The surface this antibody Fv covers is made of helices and an adjoining loop, mixing aromatic and aliphatic side chains with charged ones. It belongs to a DUF2059 domain-containing protein from Xanthomonadaceae. All structures here are computed, as is every verdict on whether a substitution strengthens binding, weakens it or leaves it alone.

Target: MPAVATDSAASRLAQAARFDYATKLATTLALQGHIPKANFDCVAAIPLGTYTGPIAGFIGSKLNTDEIATALSFYESPVGGKYTQYGIVQFYKLKAIPEDLTVPDIDKNEMQQIVAFSRSSAGVKLMAPDFSRGMVLAAKSAEDKELVACGYKGAL

Starting Fv: VH: EVQLVQSGAEVKEPGSSVKVSCKASGGNLFPSTVSWVRQAPGQGLEWMGVIIPILPYINYAQKFQGRVTITADESTTTVYMELSSLRSDDTALYYCARDGLRTKKKKRYLRWLDPWGQGTLVTVSS VL: AIRMTQSPSSLSASVGDRVTITCRASQSIRYALNWYQQKPGKAPKVLIYGASNLASGVPSRFSGSGSGTDFTLTISRLQPEDFATYYCQQALGDPLSFGGGTKVEIK

Predicted structure:
């Protein structure tokens, strides 16, 4: 069996929480309208897998097996899906993206579940501002390689 | 029906800091999206920043970046705004307001500030 | 940041007058425009959200219209309690921004 640690729980968490999607989205929103269209179309086509592997590695370096399992239980739940979608809408808002996005209806009980997760050892780590920055940095080398291949010089 | 209650008026010296509190009547404001807006005497409304504690997400107007800190404390069920390095032109009424994206039926989300706190007068004198 | 230009900055009117206040955004904000009323010594109160939706408890003499960059608040028959300052506010995205305000005064 090849080493599958980065393919199993941590990889699954990166995808379920959409950390790979959000990291790529931050880059594509920063470049949209600021580089030639052909270069942007190339960047937009970068596979999510470019981000998933490095992010999964970072998750595995910071969270233990029990913390990853706790996070998966949350992010794969209906409430976790709502929380993730709410976070993605915030990224679009920072760039004044059109208002066609769906905002989840999070009720009081669902909010209490989110708060409870935020207090868990997994939640404390994952929801810290440092964690998001760490994921961006973990993916930076792989992303920069793809950006260069797309003809973007400024991101280097 | 929900009211936001802010801490009382303050008189501060230049160079000091002020921390204004905001609480929901009969509830916990910690999970709520909260914006802070100020109004200098005889002037218009000026957005200072927003917090969404559960994400977390914090964003400050550029003018206040580096001097303003917005926090939420679950243990006290309170949202705070702290403004440091005060100067005379920081004299203003400071409002908290419940913010956030709300679903408007099945069409789209909408965002507006409602309710507002009663305001906290901060006077900076020399 | 999206700049909001509100006009006029003040106006004088009589009870019963039709009052029109305009607001222009520096870029399209589609329908993401709110109107607030502020009376002296009071916090602002939302009148209209999403360009044209009347907030709960707001009299029907208030109406909002427009989309994109140009928006209008109309008071069809001004009442004594309507003498206040009115603010538009874009809510497309952070940073939020307000118009400069329109003070409606008794003639």
């Amino acid at each position: 069996m090849p080493a599958v640690a980065t393919d199993s729980a941590a990889s699954r968490l990166a995808q379920a929480a959409r950390f790979d999607y959000a990291t790529k989205l931050a880059t594509t929103l920063a470049l949209q309208g600021h580089i030639p269209k052909a270069n942007f179309d190339c960047v937009a086509a970068i596979p999510l897998g470019t981000y998933t592997g490095p992010i999964a590695g970072f998750i595995g370096s910071k969270l233990n097996t029990d913390e990853i399992a706790t996070a998966l239980s949350f992010y794969e739940s209906p409430v976790g899906g709502k929380y993730t979608q709410y976070g993605i809408v915030q990224f679009y808002k920072l760039k004044a993206i059109p208002e066609d996005l769906t905002v989840p209806d999070i009720d009081k009980n669902e909010m209490q579940q989110i708060v409870a997760f935020s207090r868990s050892s997994a939640g404390v780590k994952l929801m810290a501002p440092d964690f998001s920055r760490g994921m961006v940095l973990a993916a930076k080398s792989a992303e920069d390689k793809e950006l260069v291949a797309c003809g973007y010089k400024g991101a280097l | 029906e929900v009211q936001l209650v802010q801490s009382g008026a303050e008189v501060k010296e230049p160079g000091s800091s002020v921390k204004v509190s905001c609480k929901a009547s009969g509830g916990n404001l910690f999970p709520s999206t909260v914006s802070w807006v100020r109004q200098a005497p005889g002037q218009g409304l000026e957005w200072m920043g927003v917090i969404i504690p559960i994400l977390p997400y914090i964003n400050y107007a550029q003018k206040f970046q580096g001097r303003v800190t917005i926090t939420a404390d679950e243990s006290t069920t309170t949202v705070y705004m702290e403004l440091s390095s005060l100067r005379s032109d920081d004299t203003a009424l400071y409002y908290c307001a419940r913010d956030g994206l709300r679903t408007k039926k099945k069409k789209r989300y909408l965002r507006w500030l409602d309710p507002w706190g009663q305001g906290t007068l901060v006077t900076v004198s020399s | 940041a999206i700049r909001m230009t509100q006009s006029p900055s003040s106006l004088s009117a009589s009870v019963g007058d039709r009052v029109t206040i305009t607001c222009r955004a520096s870029q399209s904000i589609r329908y993401a425009l709110n109107w607030y009323q502020q009376k002296p010594g009071k916090a602002p109160k939302v009148l209209i959200y999403g360009a044209s939706n009347l907030a709960s408890g707001v009299p029907s003499r208030f109406s909002g219209s427009g989309s994109g960059t140009d928006f209008t608040l109309t008071i069809s028959r001004l009442q004594p309690e309507d003498f206040a300052t009115y603010y538009c506010q874009q809510a497309l995205g952070d940073p939020l921004s307000f118009g400069g305000g329109t003070k409606v005064e008794i003639k």

Numbering is sequential along each chain. Antibody residues are marked heavy-chain or light-chain, and all others are the target's. Each design is built on and compared with the template, the best design so far.

Heavy-chain Pro56 in CDR-H2 grazes Met127 and Pro129, while heavy-chain Tyr109 in CDR-H3 lies against Val89 and Val103. What follows from changing Pro56 to His and Tyr109 to Leu?

Prediction: The design ranks higher and becomes the template. The histidine packs against Met127, and the leucine keeps Val89 but leaves Val103. Neither substitution can be credited alone.

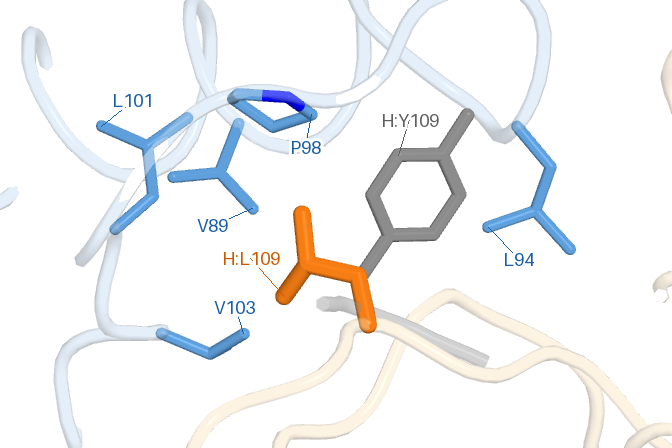
Heavy-chain Tyr109 to Leu near Val89 and Val103, with the old binder overlaid on the new pose, the old side chain gray, the new orange and target residues blue. Here and below, any dashes link polar atoms that lie close in one sampled model; the discussion ignores those that don't recur across predictions.

Heavy-chain Leu55 in CDR-H2 nestles against Tyr83, Tyr86, Gly87 and Gln90. How does Leu55 to Tyr fare?

Prediction: It ranks lower. The tyrosine hydrogen-bonds to the backbone of Tyr83 and Gly87, but the pose shifts and several contacts with Leu94 disappear. The ring may be too bulky here.

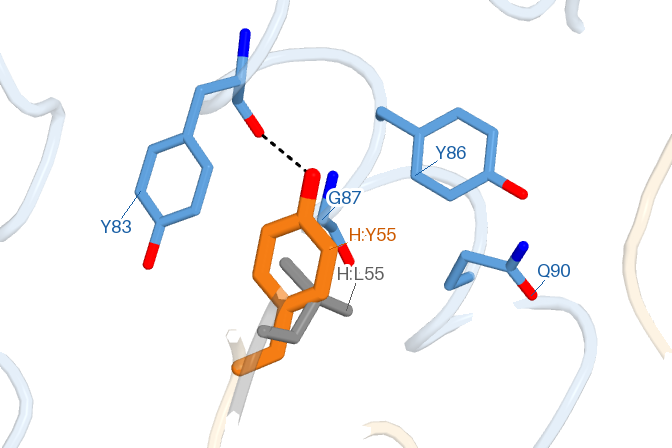
Heavy-chain Leu55 to Tyr beside Tyr83, Tyr86, Gly87 and Gln90.

Heavy-chain Leu110 in CDR-H3 only brushes Leu94. Does Leu110 to Val matter?

Prediction: The ranking holds about level, and the template stays. Valine brushes Leu94 too, so the shorter side chain probably has little to lose.

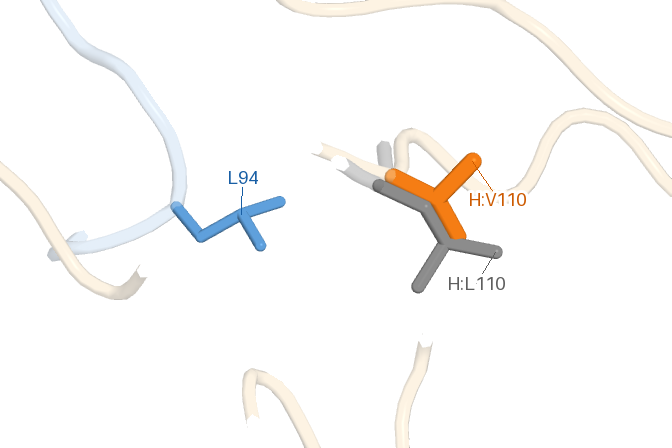
Heavy-chain Leu110 to Val near Leu94.

Heavy-chain Leu109 rests on Val89, and light-chain Arg30 in CDR-L1 hydrogen-bonds to the Leu94 backbone. What about Leu109 to Lys with Arg30 to Tyr?

Prediction: This design is predicted to bind far worse. The lysine lies against Val103, the tyrosine finds no lasting partner, and the shifted pose gives up contacts with Leu94. A charge among nonpolar residues or the lost hydrogen bond could be responsible.

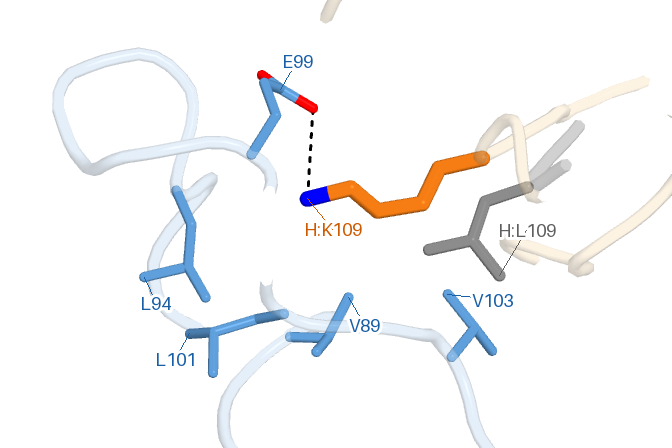
Heavy-chain Leu109 to Lys near Val89 and Val103, with the old binder overlaid on the new pose.

Heavy-chain Phe30 in CDR-H1 leans on Met111. What if Phe30 to Gly accompanies heavy-chain Leu55 to Tyr, at the site beside Tyr83 and Gly87?

Prediction: The pair ranks far lower. The pose moves, and glycine scarcely reaches Met111. Since the tyrosine alone costs less on this template, losing the phenylalanine probably adds to the damage.

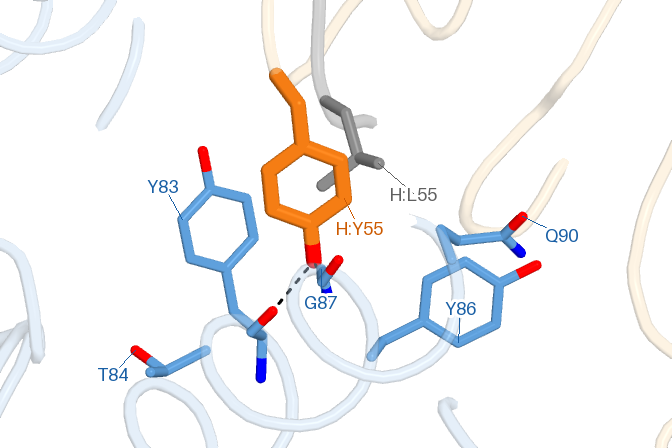
Heavy-chain Leu55 to Tyr beside Tyr83, Tyr86 and Gly87.

Light-chain Leu92 in CDR-L3 contacts Leu94 and Lys95, sharing a backbone hydrogen bond with the former. What does Leu92 to Arg do?

Prediction: Little change is expected, and the template stands. Arginine merely skims Lys93, Lys95 and Ala96, suggesting that the leucine's contacts are dispensable.

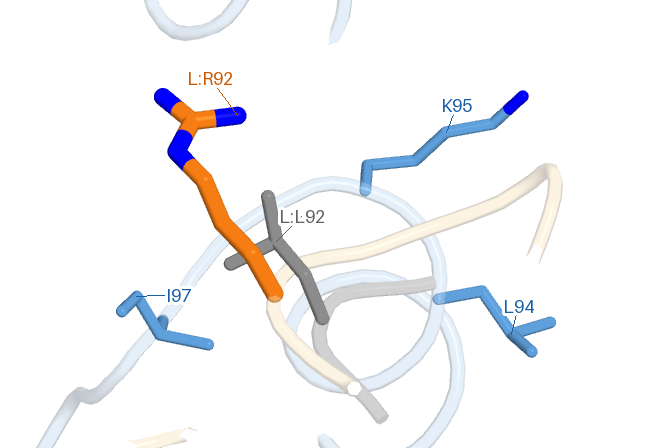
Light-chain Leu92 to Arg near Leu94 and Lys95.

Heavy-chain Arg111 in CDR-H3 sits near Lys93, another positive charge. What comes of Arg111 to Glu?

Prediction: It ranks about the same and is not kept. Glutamate forms a salt bridge with Lys93, but light-chain contacts with Leu94 vanish, perhaps cancelling the gain.

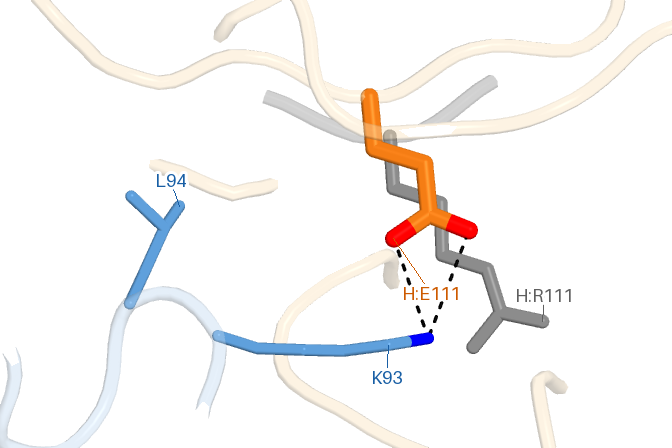
Heavy-chain Arg111 to Glu near Lys93 and Leu94.

Heavy-chain Ile54 in CDR-H2 touches Tyr86 and Met111, and its backbone hydrogen-bonds to Tyr83. How does Ile54 to Leu compare?

Prediction: The substitution is expected to help and is carried forward. The hydrogen bond survives while the packing recedes, so the contacts do not explain the gain.

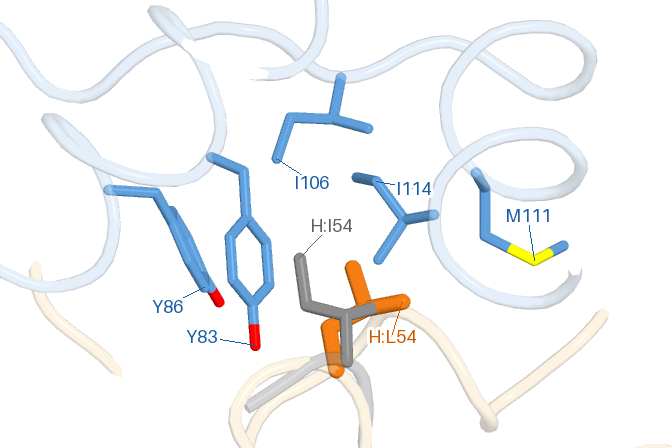
Heavy-chain Ile54 to Leu among Tyr83, Tyr86, Met111 and Ile114.

Heavy-chain Leu55 still sits against Tyr83, Tyr86, Gly87 and Gln90. What is the effect of Leu55 to Asp?

Prediction: Much worse binding is predicted, and the complex cannot be modelled with confidence. Burying a carboxylate against aromatic rings is probably costly. With the tyrosine result, this suggests a site that wants a nonpolar side chain of moderate size.

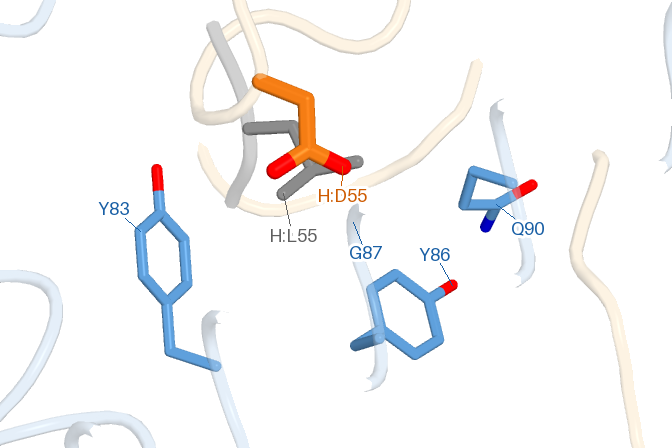
Heavy-chain Leu55 to Asp with Tyr83, Tyr86, Gly87 and Gln90.

Heavy-chain Phe30 now rests on Val115, and light-chain Gly93 in CDR-L3 grazes the target's Lys93. What happens with Phe30 to Met and Gly93 to Thr?

Prediction: The design ranks lower. Methionine settles on Met111, and threonine makes no persistent contact. Either the missing ring or the replacement of a flexible glycine may account for it.

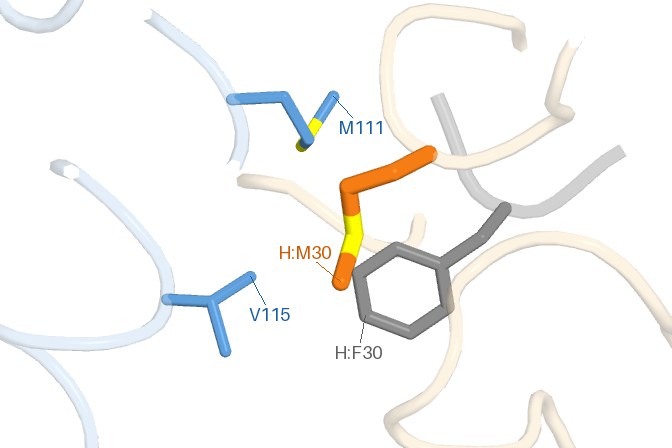
Heavy-chain Phe30 to Met near Met111 and Val115.

From those same contacts with Val115 and Lys93, what about heavy-chain Phe30 to Ser with light-chain Gly93 to Ser?

Prediction: These substitutions are expected to hurt. The heavy-chain serine loses steady touch with the target, and the light-chain serine just reaches Ala96. Lost nonpolar packing is a plausible cause, though the two effects cannot be separated.

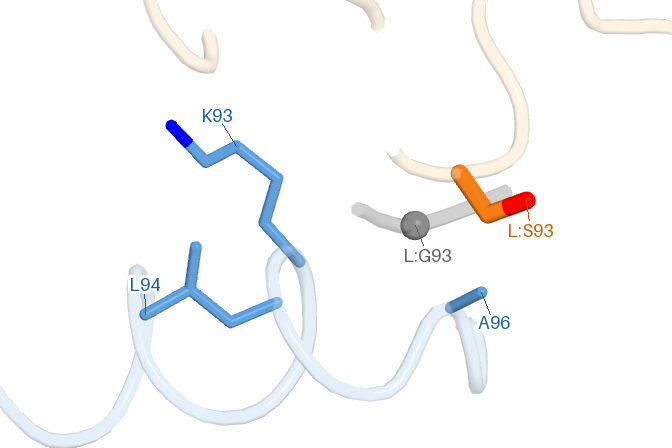
Light-chain Gly93 to Ser near Lys93, Leu94 and Ala96.

Heavy-chain Arg111 has no stable target partner in the current template. How does Arg111 to Leu fare?

Prediction: It is predicted to bind better and becomes the template. Leucine lightly touches Lys93 and Leu94. The pose shifts, letting heavy-chain Thr33 hydrogen-bond to Gln90 and heavy-chain Tyr57 meet Leu94, while some other packing is lost. Glutamate brought no gain earlier, so nonpolar character or the new pose may matter more than removing the positive charge.

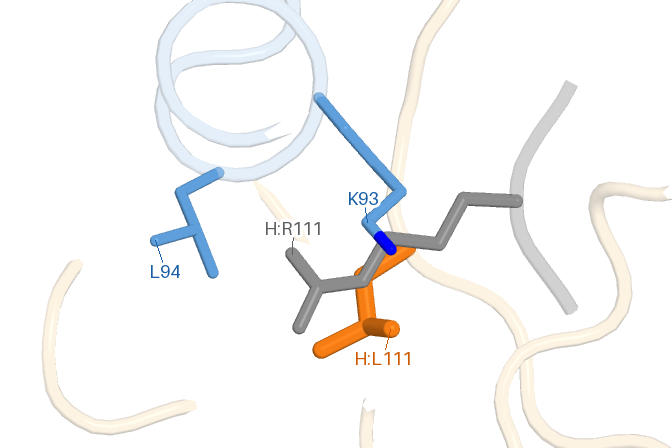
Heavy-chain Arg111 to Leu near Lys93 and Leu94.

Light-chain Tyr31 in CDR-L1 lies on Pro98 and hydrogen-bonds to the Ala96 backbone. What does Tyr31 to Trp change?

Prediction: The design ranks alongside the template, which stays. Tryptophan covers Ala96 and Pro98, perhaps making up for the lost hydrogen bond.

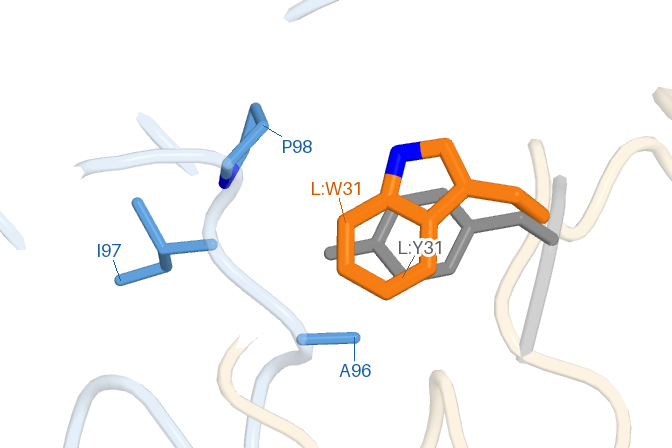
Light-chain Tyr31 to Trp beside Ala96 and Pro98.

Heavy-chain His56 contacts Met127. What if His56 to Pro restores the starting residue?

Prediction: Predicted binding is essentially unchanged, and histidine remains. Proline also packs against Met127, so either ring seems to serve.

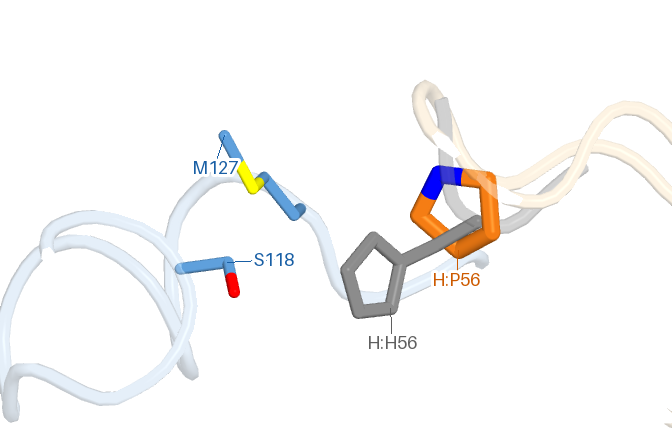
Heavy-chain His56 to Pro near Ser118 and Met127.

Heavy-chain Lys107 in CDR-H3 has a glancing contact with Glu99. What is the result of Lys107 to Ala?

Prediction: The ranking hardly moves, and lysine is retained. Alanine skims Glu99 and Asp100, and heavy-chain Lys106 now meets Asp100. The removed charge apparently contributes little.

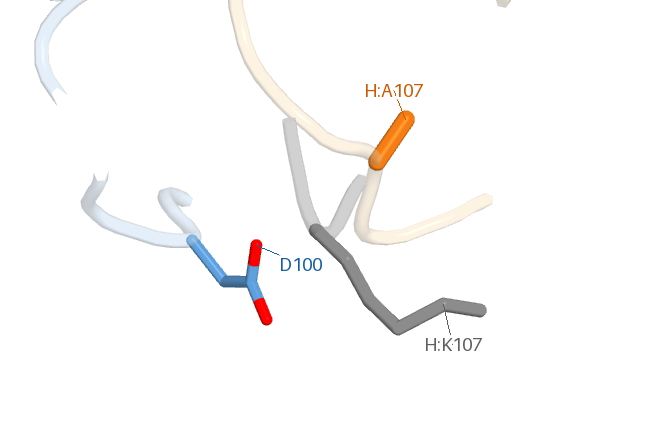
Heavy-chain Lys107 to Ala near Asp100.

Heavy-chain Leu109 now fits against Tyr92, Lys93 and Leu101. How does the reversal Leu109 to Tyr compare?

Prediction: It ranks about equally, so leucine stays. Tyrosine keeps only Lys93 of those partners, suggesting a tolerant position. Neither half of the first design's pair appears essential in this template.

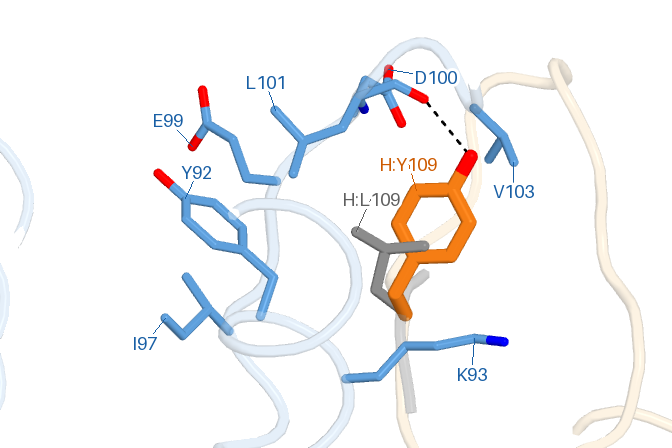
Heavy-chain Leu109 to Tyr among Tyr92, Lys93 and Leu101.

The best design carries heavy-chain Ile54 to Leu, Pro56 to His, Tyr109 to Leu and Arg111 to Leu. It ranks far higher than the start, and its interface is modelled with confidence.

Final Fv: VH: EVQLVQSGAEVKEPGSSVKVSCKASGGNLFPSTVSWVRQAPGQGLEWMGVIIPLLHYINYAQKFQGRVTITADESTTTVYMELSSLRSDDTALYYCARDGLRTKKKKRLLLWLDPWGQGTLVTVSS VL: AIRMTQSPSSLSASVGDRVTITCRASQSIRYALNWYQQKPGKAPKVLIYGASNLASGVPSRFSGSGSGTDFTLTISRLQPEDFATYYCQQALGDPLSFGGGTKVEIK

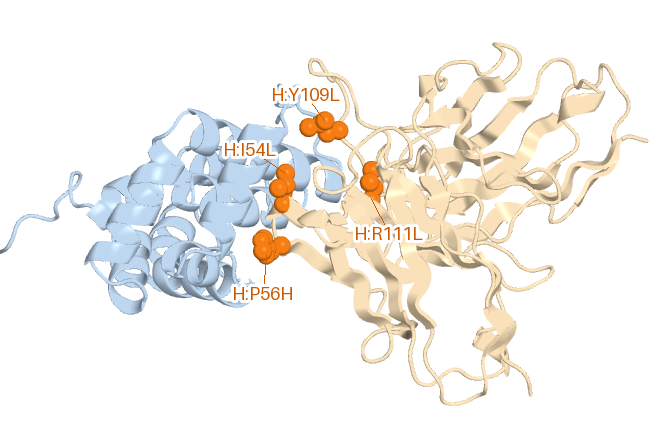
The final complex, with the target pale blue, the binder pale orange and side chains that differ from the start as orange spheres.

Against this target, the predictions favor nonpolar cover for the helical patch of Tyr83, Tyr86, Gly87 and Gln90, with leucines at heavy-chain positions 54 and 55. They support keeping heavy-chain Phe30 against Met111 and Val115, and placing leucine at heavy-chain 111 near Lys93 and Leu94. In the final model, heavy-chain Asp99 pairs with Lys93, while light-chain Arg30 and Tyr31 hydrogen-bond to the backbone around Ala96. Heavy-chain 56, 107, 109 and 110 and light-chain 31 and 92 allow some variation.

The predictions most clearly disfavor a negative charge or a bulky ring at heavy-chain 55. Lysine at heavy-chain 109, tyrosine at light-chain 30 and replacements for light-chain Gly93 are suspect, though seen only in pairs. A new hydrogen bond or salt bridge does not by itself ensure better predicted binding.